Q: What surface of the target, a bacterial cytokinin riboside 5'-monophosphate phosphoribohydrolase, does the binder cover?

A: An exposed strand edge and the neighboring helices and loop. The starting minibinder pairs its first strand with that edge and lays its first helix alongside. All structures and binding effects here come from computation, not measurement.

Q: Here is the target: MNSICVFCGSSAGSDPAYAGAARLLGRTLAKGGTTLVYGGGHVGLMGVVADAALEAGGEVVGVMPRALVEREIGHTDLTKLHVVGSMHERKALMSDLSEGFIALPGGNGTLEEFFEVLTWAQLGEHGKPCGILNVAGYYDPLLAVFDNMVGEEFLKPEHRELVLVEEDPSILLGRFEIYEPPKTVKWIGESEK

And the starting binder: MKKRSRTREVTLYNLTEDEAEEIIKLFRKILKKSKAKGLLLTLRIKDEDYEDGSYLKIRIDPDGNITPEEASSEDYKKFLKRLKKSQ

Modelled complex:
């Protein structure tokens, strides 16, 4: 894997384990020679993961919409910063720059970004791995929602398997290295929605 | 381990001329307050009149001086003059 996109919170959250996992992910990516692609911010877990990758000698690329640059100048020491015209262009470029996607703990923005790339994988628009680092059980409620979707037949079991879940960054990245997208992803004309 | 260079690299995508000029002014102000040695900026303007795949690459020093590294079309050469004029 040459590059991984990380979605995470603009706060550090309530449990120091969240920042600890962000630091470990950042160091693990850097040591493996994998570029960190992220939203370009310097606060919360975004700043923690970026700082850890840079301190370990890794490459860090931020992508920010023009509208946010004035408010959040972004991380001043990033290897590269891409400024785009809109949030839609930001998400498109982050995806294009990345060979896989990881969600750390975060709020609505983190989940919105993760669900977008997950939905594109489900529709067959990309074959890139989508993973969750379930730090300290933070994502247990979300995983229960996915399981409920399967049980209520709103989500196919093969699409549920698109979400790779681990607690350890090295294990998750190891799964990314051998990832094969499901063969059962159907064209829209053949699938029941 | 030796620190990497503090030259920041910025790429501006799909901005209009006016939007790009405003962002560049902002980065010039920020650069003056930062510890960075300079800014390497690559720019692709969103405009029909610009040739597809064309770009402008400039270096901005902490004093705000602009040094062109590459201007791939006449439209970018004109835009560069506009940037220098707005100092």
């Amino acid at each position: 894997m040459n590059s991984i996109c990380v979605f995470c919170g603009s706060s550090a959250g309530s449990d120091p384990a969240y920042a600890g996992a962000a630091r470990l992910l950042g160091r693990t990516l850097a040591k493996g020679g994998t570029t960190l692609v992220y939203g370009g911010g310097h606060v919360g877990l975004m700043g923690v993961v970026a700082d850890a990758a840079l301190e370990a000698g890794g490459e860090v690329v931020g992508v920010m919409p023009r509208a946010l640059v004035e408010r959040e100048i972004g991380h001043t020491d990033l290897t590269k910063l891409h400024v785009v015209g809109s949030m839609h262009e930001r998400k498109a470029l982050m995806s294009d720059l990345s060979e896989g996607f990881i969600a750390l703990p975060g709020g609505n923005g983190t989940l919105e970004e993760f669900f977008e790339v997950l939905t594109w994988a489900q529709l067959g628009e990309h074959g890139k791995p989508c993973g969750i680092l379930n730090v300290a059980g933070y994502y247990d409620p979300l995983l229960a929602v996915f399981d409920n979707m399967v049980g209520e037949e709103f989500l196919k079991p093969e699409h549920r398997e698109l979400v790779l879940v681990e607690e350890d960054p090295s294990i998750l990245l190891g799964r990314f290295e051998i990832y094969e997208p499901p063969k059962t992803v159907k064209w829209i004309g053949e699938s029941e929605k | 381990m030796k620190k990497r260079s503090r030259t920041r690299e910025v790429t501006l995508y799909n901005l209009t001329e006016d939007e790009a000029e405003e962002i560049i002014k902002l980065f010039r102000k920020i650069l003056k307050k930062s510890k960075a040695k300079g800014l390497l900026l690559t720019l692709r303007i969103k405009d029909e009149d610009y040739e597809d795949g064309s770009y402008l690459k400039i270096r901005i020093d902490p004093d705000g001086n602009i040094t062109p590294e590459e201007a791939s079309s006449e439209d970018y050469k004109k835009f560069l003059k506009r940037l220098k004029k707005s100092q």

The binder's Asn14 hydrogen-bonds to the target's Glu89, and its Glu22 grazes the target's Arg66. Could Asn14Met with Glu22Gln boost affinity?

A: No, the pair is predicted to reduce it. Met14 rests against Glu89 without the hydrogen bond, and Gln22 has no lasting contact. Either lost polar interaction could be responsible.

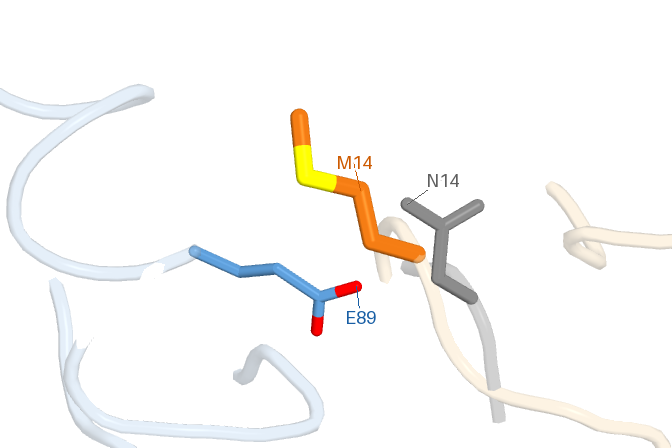
Asn14Met beside the target's Glu89, with the old side chain gray, the new one orange and the target blue. Each close-up shows one of several predicted models, with close polar atoms joined by dashes; only those that persist from model to model count as bonds in the text.

Q: The binder's Thr11 pairs backbones with the target's Leu81 and Val83 and touches His82. Would Thr11Glu make the binder better?

A: Probably not; it looks worse. Glu11 keeps those contacts and adds a salt bridge to the target's Lys80, but the binder's Phe27 leaves Val83. Threonine's branched side chain favors strands, which may matter more than an exposed charge pair.

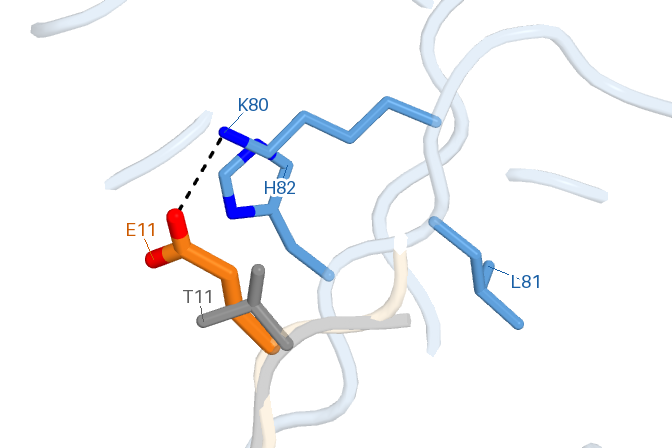
Thr11Glu with the target's Lys80, Leu81 and His82.

Q: The binder's Leu15 and Glu19 both lean on the target's Arg66, Glu19 through a salt bridge. True or false: with Leu15Ile and Glu19Arg, it binds less well than the running best.

A: True, predicted binding is far worse, and no reliable bound arrangement emerges. Arg19 may repel Arg66, though Ile15 could share the blame.

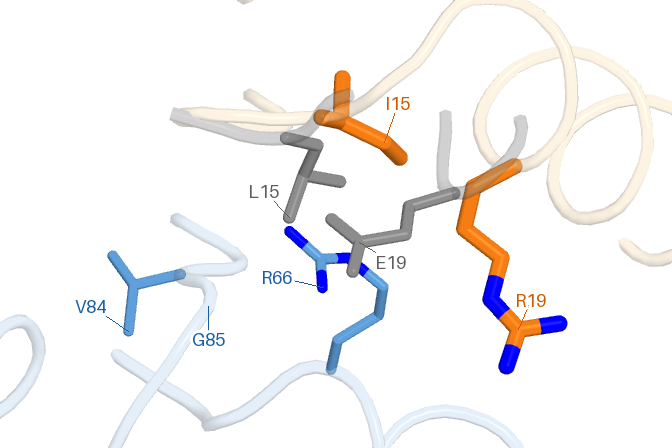
Glu19Arg and Leu15Ile with the target's Arg66, Val84 and Gly85.

Q: The binder's Leu12 sits against the target's Val83. Could Leu12Arg, with Glu19Pro at that same salt bridge, strengthen binding?

A: No, it likely weakens binding greatly, again leaving the pose uncertain. Arginine puts charge into a nonpolar contact, while proline removes the acid and may distort the helix. Their effects cannot be separated.

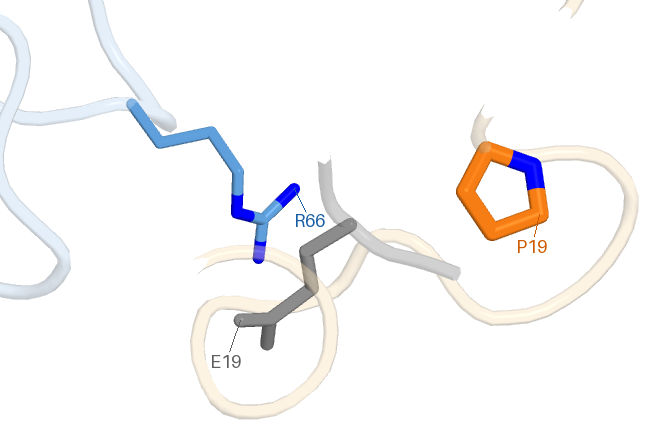
Glu19Pro near the target's Arg66, with the variant laid onto the earlier pose.

Q: The binder's Lys3 has no stable contact, while Arg8 touches the target's Thr76 and hydrogen-bonds to its backbone. Would Lys3Tyr with Arg8Met help?

A: Probably, yes, and this becomes the running best. Met8 gives up the hydrogen bond but nestles against Thr76 and Leu78, and Tyr3 brushes the target's Asp77. Nonpolar packing may suit this loop, though neither substitution is isolated.

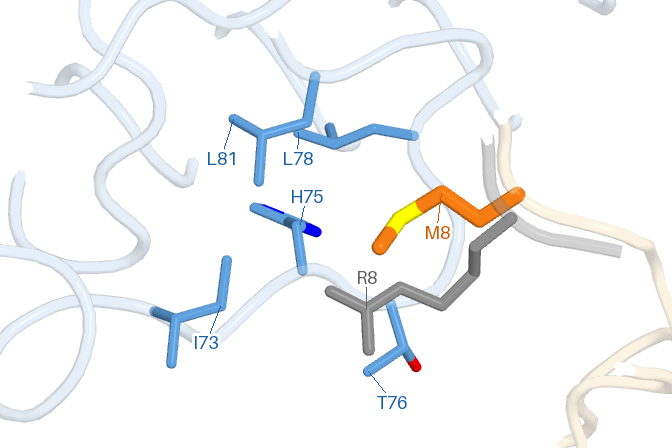
Arg8Met with the target's Ile73, His75, Thr76, Leu78 and Leu81.

Q: The binder's Ser34 just reaches the target's Thr76. True or false: Ser34Gln weakens binding.

A: False; it is predicted to bind better and is carried forward. Gln34 also only skims Thr76, so the contacts leave the gain unexplained. Glutamine's greater preference for helices might contribute.

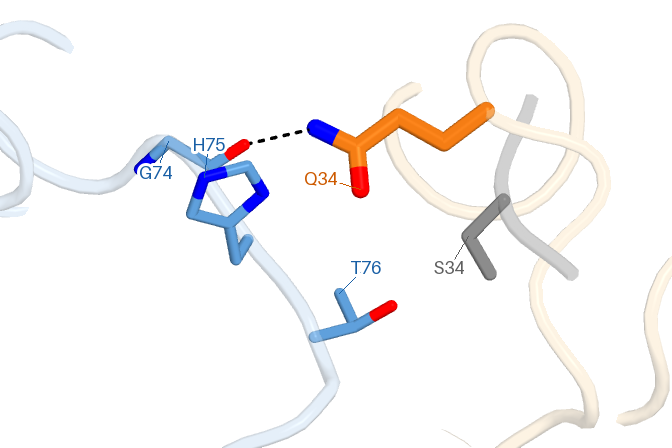
Ser34Gln with the target's Gly74, His75 and Thr76.

Q: The binder's Leu26 lies against the target's Val69 and Glu70. Could Leu26Phe boost affinity?

A: No, binding likely stays level, so leucine remains. The ring also reaches the target's Ile73, and the binder's Arg6 gains a hydrogen bond to Thr79. However, Asn14 loses packing against Glu89, and the salt bridge to Arg66 passes from Glu19 to Glu22. These shifts may cancel.

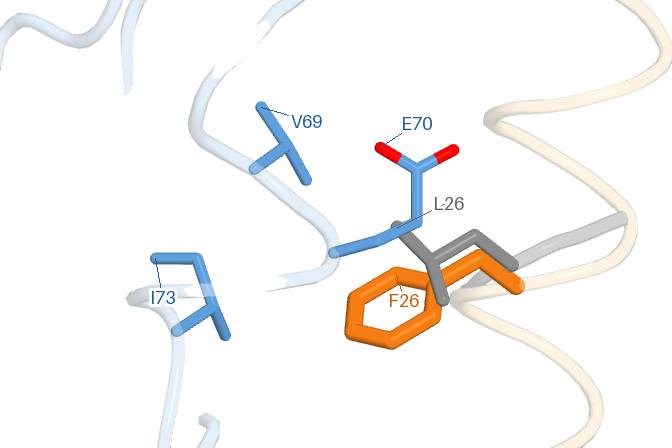
Leu26Phe with the target's Val69, Glu70 and Ile73.

Q: The binder's Tyr13 touches the target's His82, Val84 and Leu93, hydrogen-bonds to His82, and pairs backbones with Val83. Its Ile45 has no lasting target contact. Would Tyr13Thr with Ile45Leu be an improvement?

A: Probably, yes; this is the new running best. Thr13 keeps only the backbone pairing, and Leu45 stays off the interface. The contacts do not explain the gain. Threonine may steady the strand, or Leu45 may help the fold.

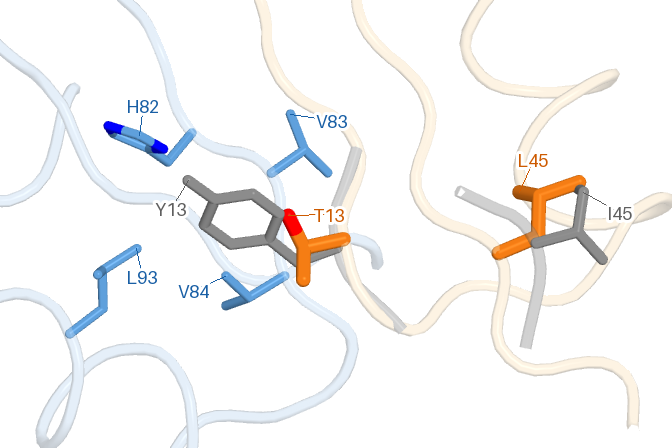
Tyr13Thr and Ile45Leu, with the target's His82, Val83, Val84 and Leu93.

Q: The binder's Leu26 still meets the target's Val69 and Glu70. True or false: on this new background, Leu26Phe weakens binding.

A: False; it is expected to bind about as well, and is not kept. Phe26 adds Ile73 while Glu19 loses its salt bridge, possibly an even trade.

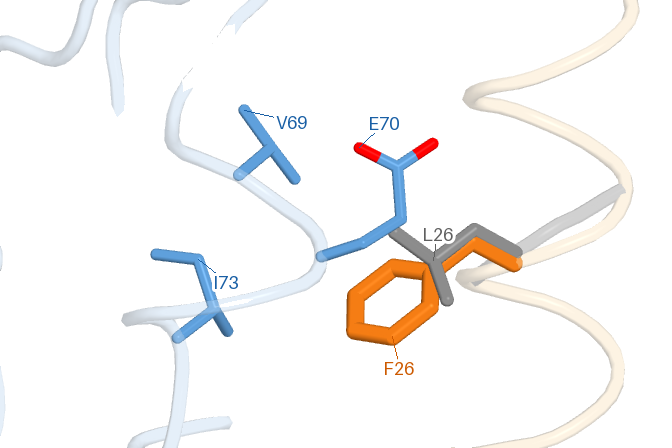
Leu26Phe beside the target's Val69, Glu70 and Ile73.

Q: Could Leu26Phe at that same patch boost affinity when paired with Arg82Lys, at a binder position without steady target contact?

A: No, binding likely holds level, and the running best stands. Phe26 reaches Ile73, Lys82 stays clear, and Glu22 replaces Glu19 in the salt bridge. The binder's Tyr3 and Arg4 also meet the target's Glu55 and Asp77, without evident net benefit.

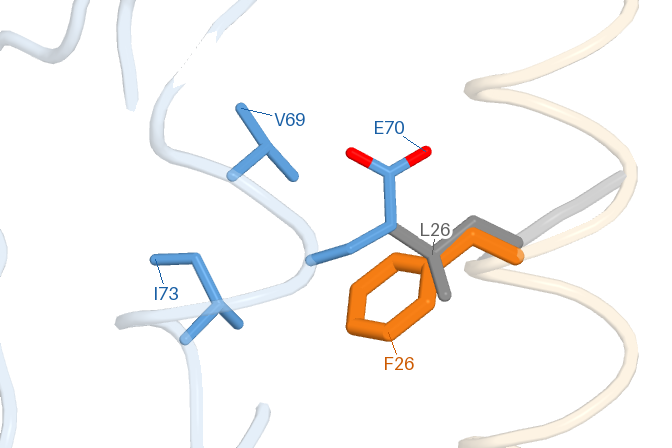
Leu26Phe and the target's Val69, Glu70 and Ile73.

Q: The binder's Ile30 now only grazes the target's Ile73 and Thr76. Would Ile30Gln make it better?

A: Probably not; it looks unchanged and is set aside. Gln30 rests on Ile73, the binder's Glu9 forms a salt bridge with Lys80, and Phe27 touches Val83, but Leu26 leaves Val69. This position seems to tolerate a polar side chain.

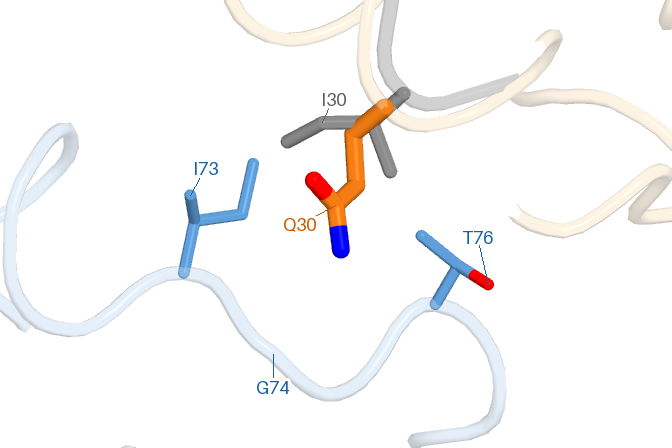
Ile30Gln with the target's Ile73, Gly74 and Thr76.

Q: The binder's Lys35 sits in a loop with no persistent target contact. True or false: Lys35Gly weakens binding.

A: False; predicted binding is about the same, and lysine stays. Glycine makes no contact either, which probably explains the indifference.

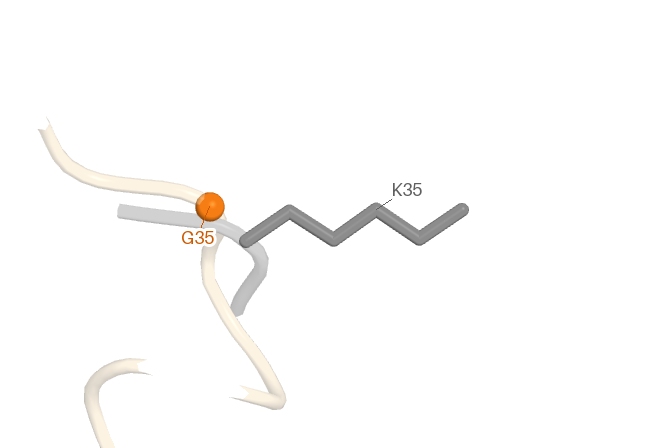
Lys35Gly, with no target residue close enough to draw.

Q: The binder's Met1 has no regular partner on the target. Could Met1Gln boost affinity?

A: No, it likely stays level, so Met1 remains. Gln1 also lies free of the target, presumably too remote to matter.

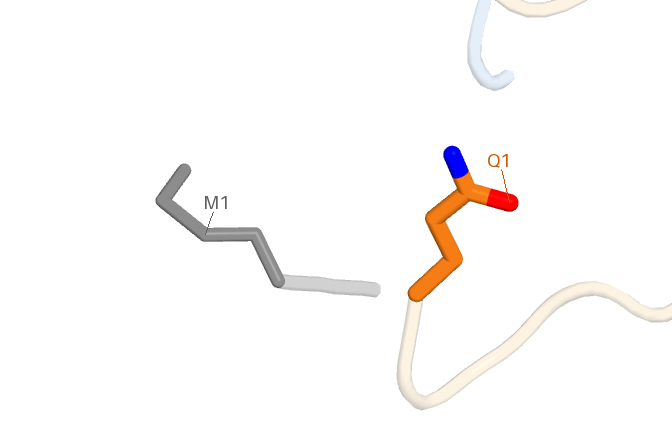
Met1Gln, with the old binder laid onto the new pose and no target residue close enough to draw.

Q: The binder's Ile23 presses against the target's Arg66 and Val69. Would Ile23Phe improve it?

A: Probably not; it looks far worse and is dropped. Phe23 keeps both partners and the binder's Thr11 touches His82, but Leu26 loses Val69 and Phe27 loses Leu81. The bulky ring may wedge its helix away from the target.

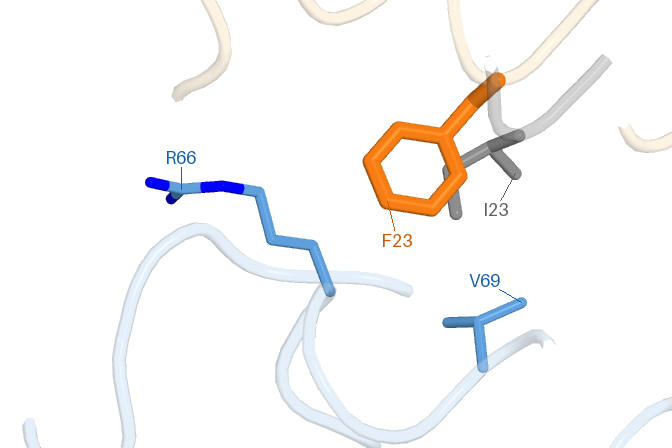
Ile23Phe with the target's Arg66 and Val69.

Q: The binder's Arg4 lacks a stable contact, and Leu26 touches the target's Val69 and Glu70. True or false: Arg4Lys with Leu26Phe weakens binding.

A: False; modelled binding is about equal, and neither is kept. Lys4 stays free, Phe26 adds Ile73, and Tyr3 meets the target's Glu55. Glu19 again loses its salt bridge, perhaps offsetting the extra packing.

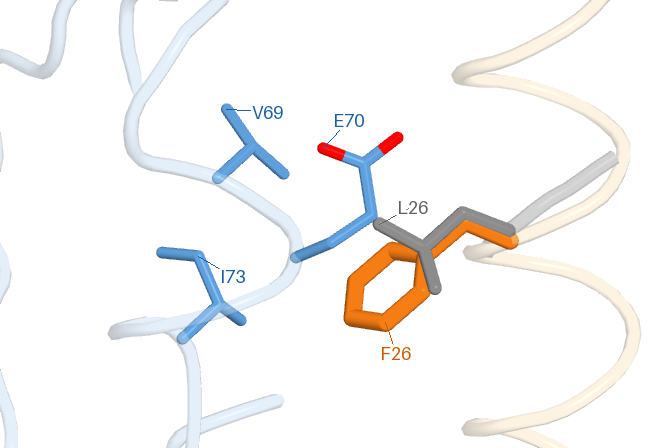
Leu26Phe next to the target's Val69, Glu70 and Ile73.

Q: Which design is best overall?

A: The one carrying Lys3Tyr, Arg8Met, Tyr13Thr, Ser34Gln and Ile45Leu, predicted to bind far better than the start. In its confidently modelled complex, Gln34 hydrogen-bonds to the backbone of the target's Gly74 and Thr76.

Its sequence is: MKYRSRTMEVTLTNLTEDEAEEIIKLFRKILKKQKAKGLLLTLRLKDEDYEDGSYLKIRIDPDGNITPEEASSEDYKKFLKRLKKSQ

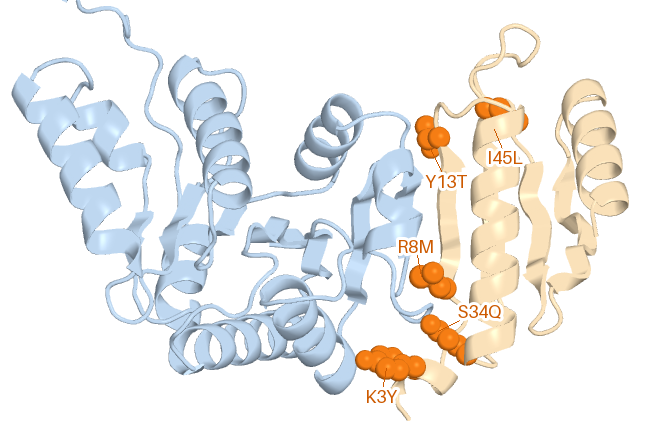
The final complex, with the target pale blue, the binder pale orange and the substituted side chains as orange spheres.

Q: What does this target want from a binder?

A: The predictions favor a strand whose positions 9, 11 and 13 pair with the target's backbone at Thr79, Leu81 and Val83. Threonine suits 11, and also 13 alongside Leu45. The favored design places nonpolar Met8 against the target's Thr76, Leu78 and Leu81, Leu12 against Val83, and Phe27 against Leu81. Its polar contacts include Asn14 to Glu89, Glu19 to Arg66, and Gln34 to the loop backbone.

Against the target's Val69, binder position 23 prefers isoleucine to an aromatic ring, while 26 accepts leucine or phenylalanine. The predictions argue against glutamate at 11 and, less certainly because the substitutions came in pairs, against methionine at 14, arginine at 12, and arginine or proline at 19.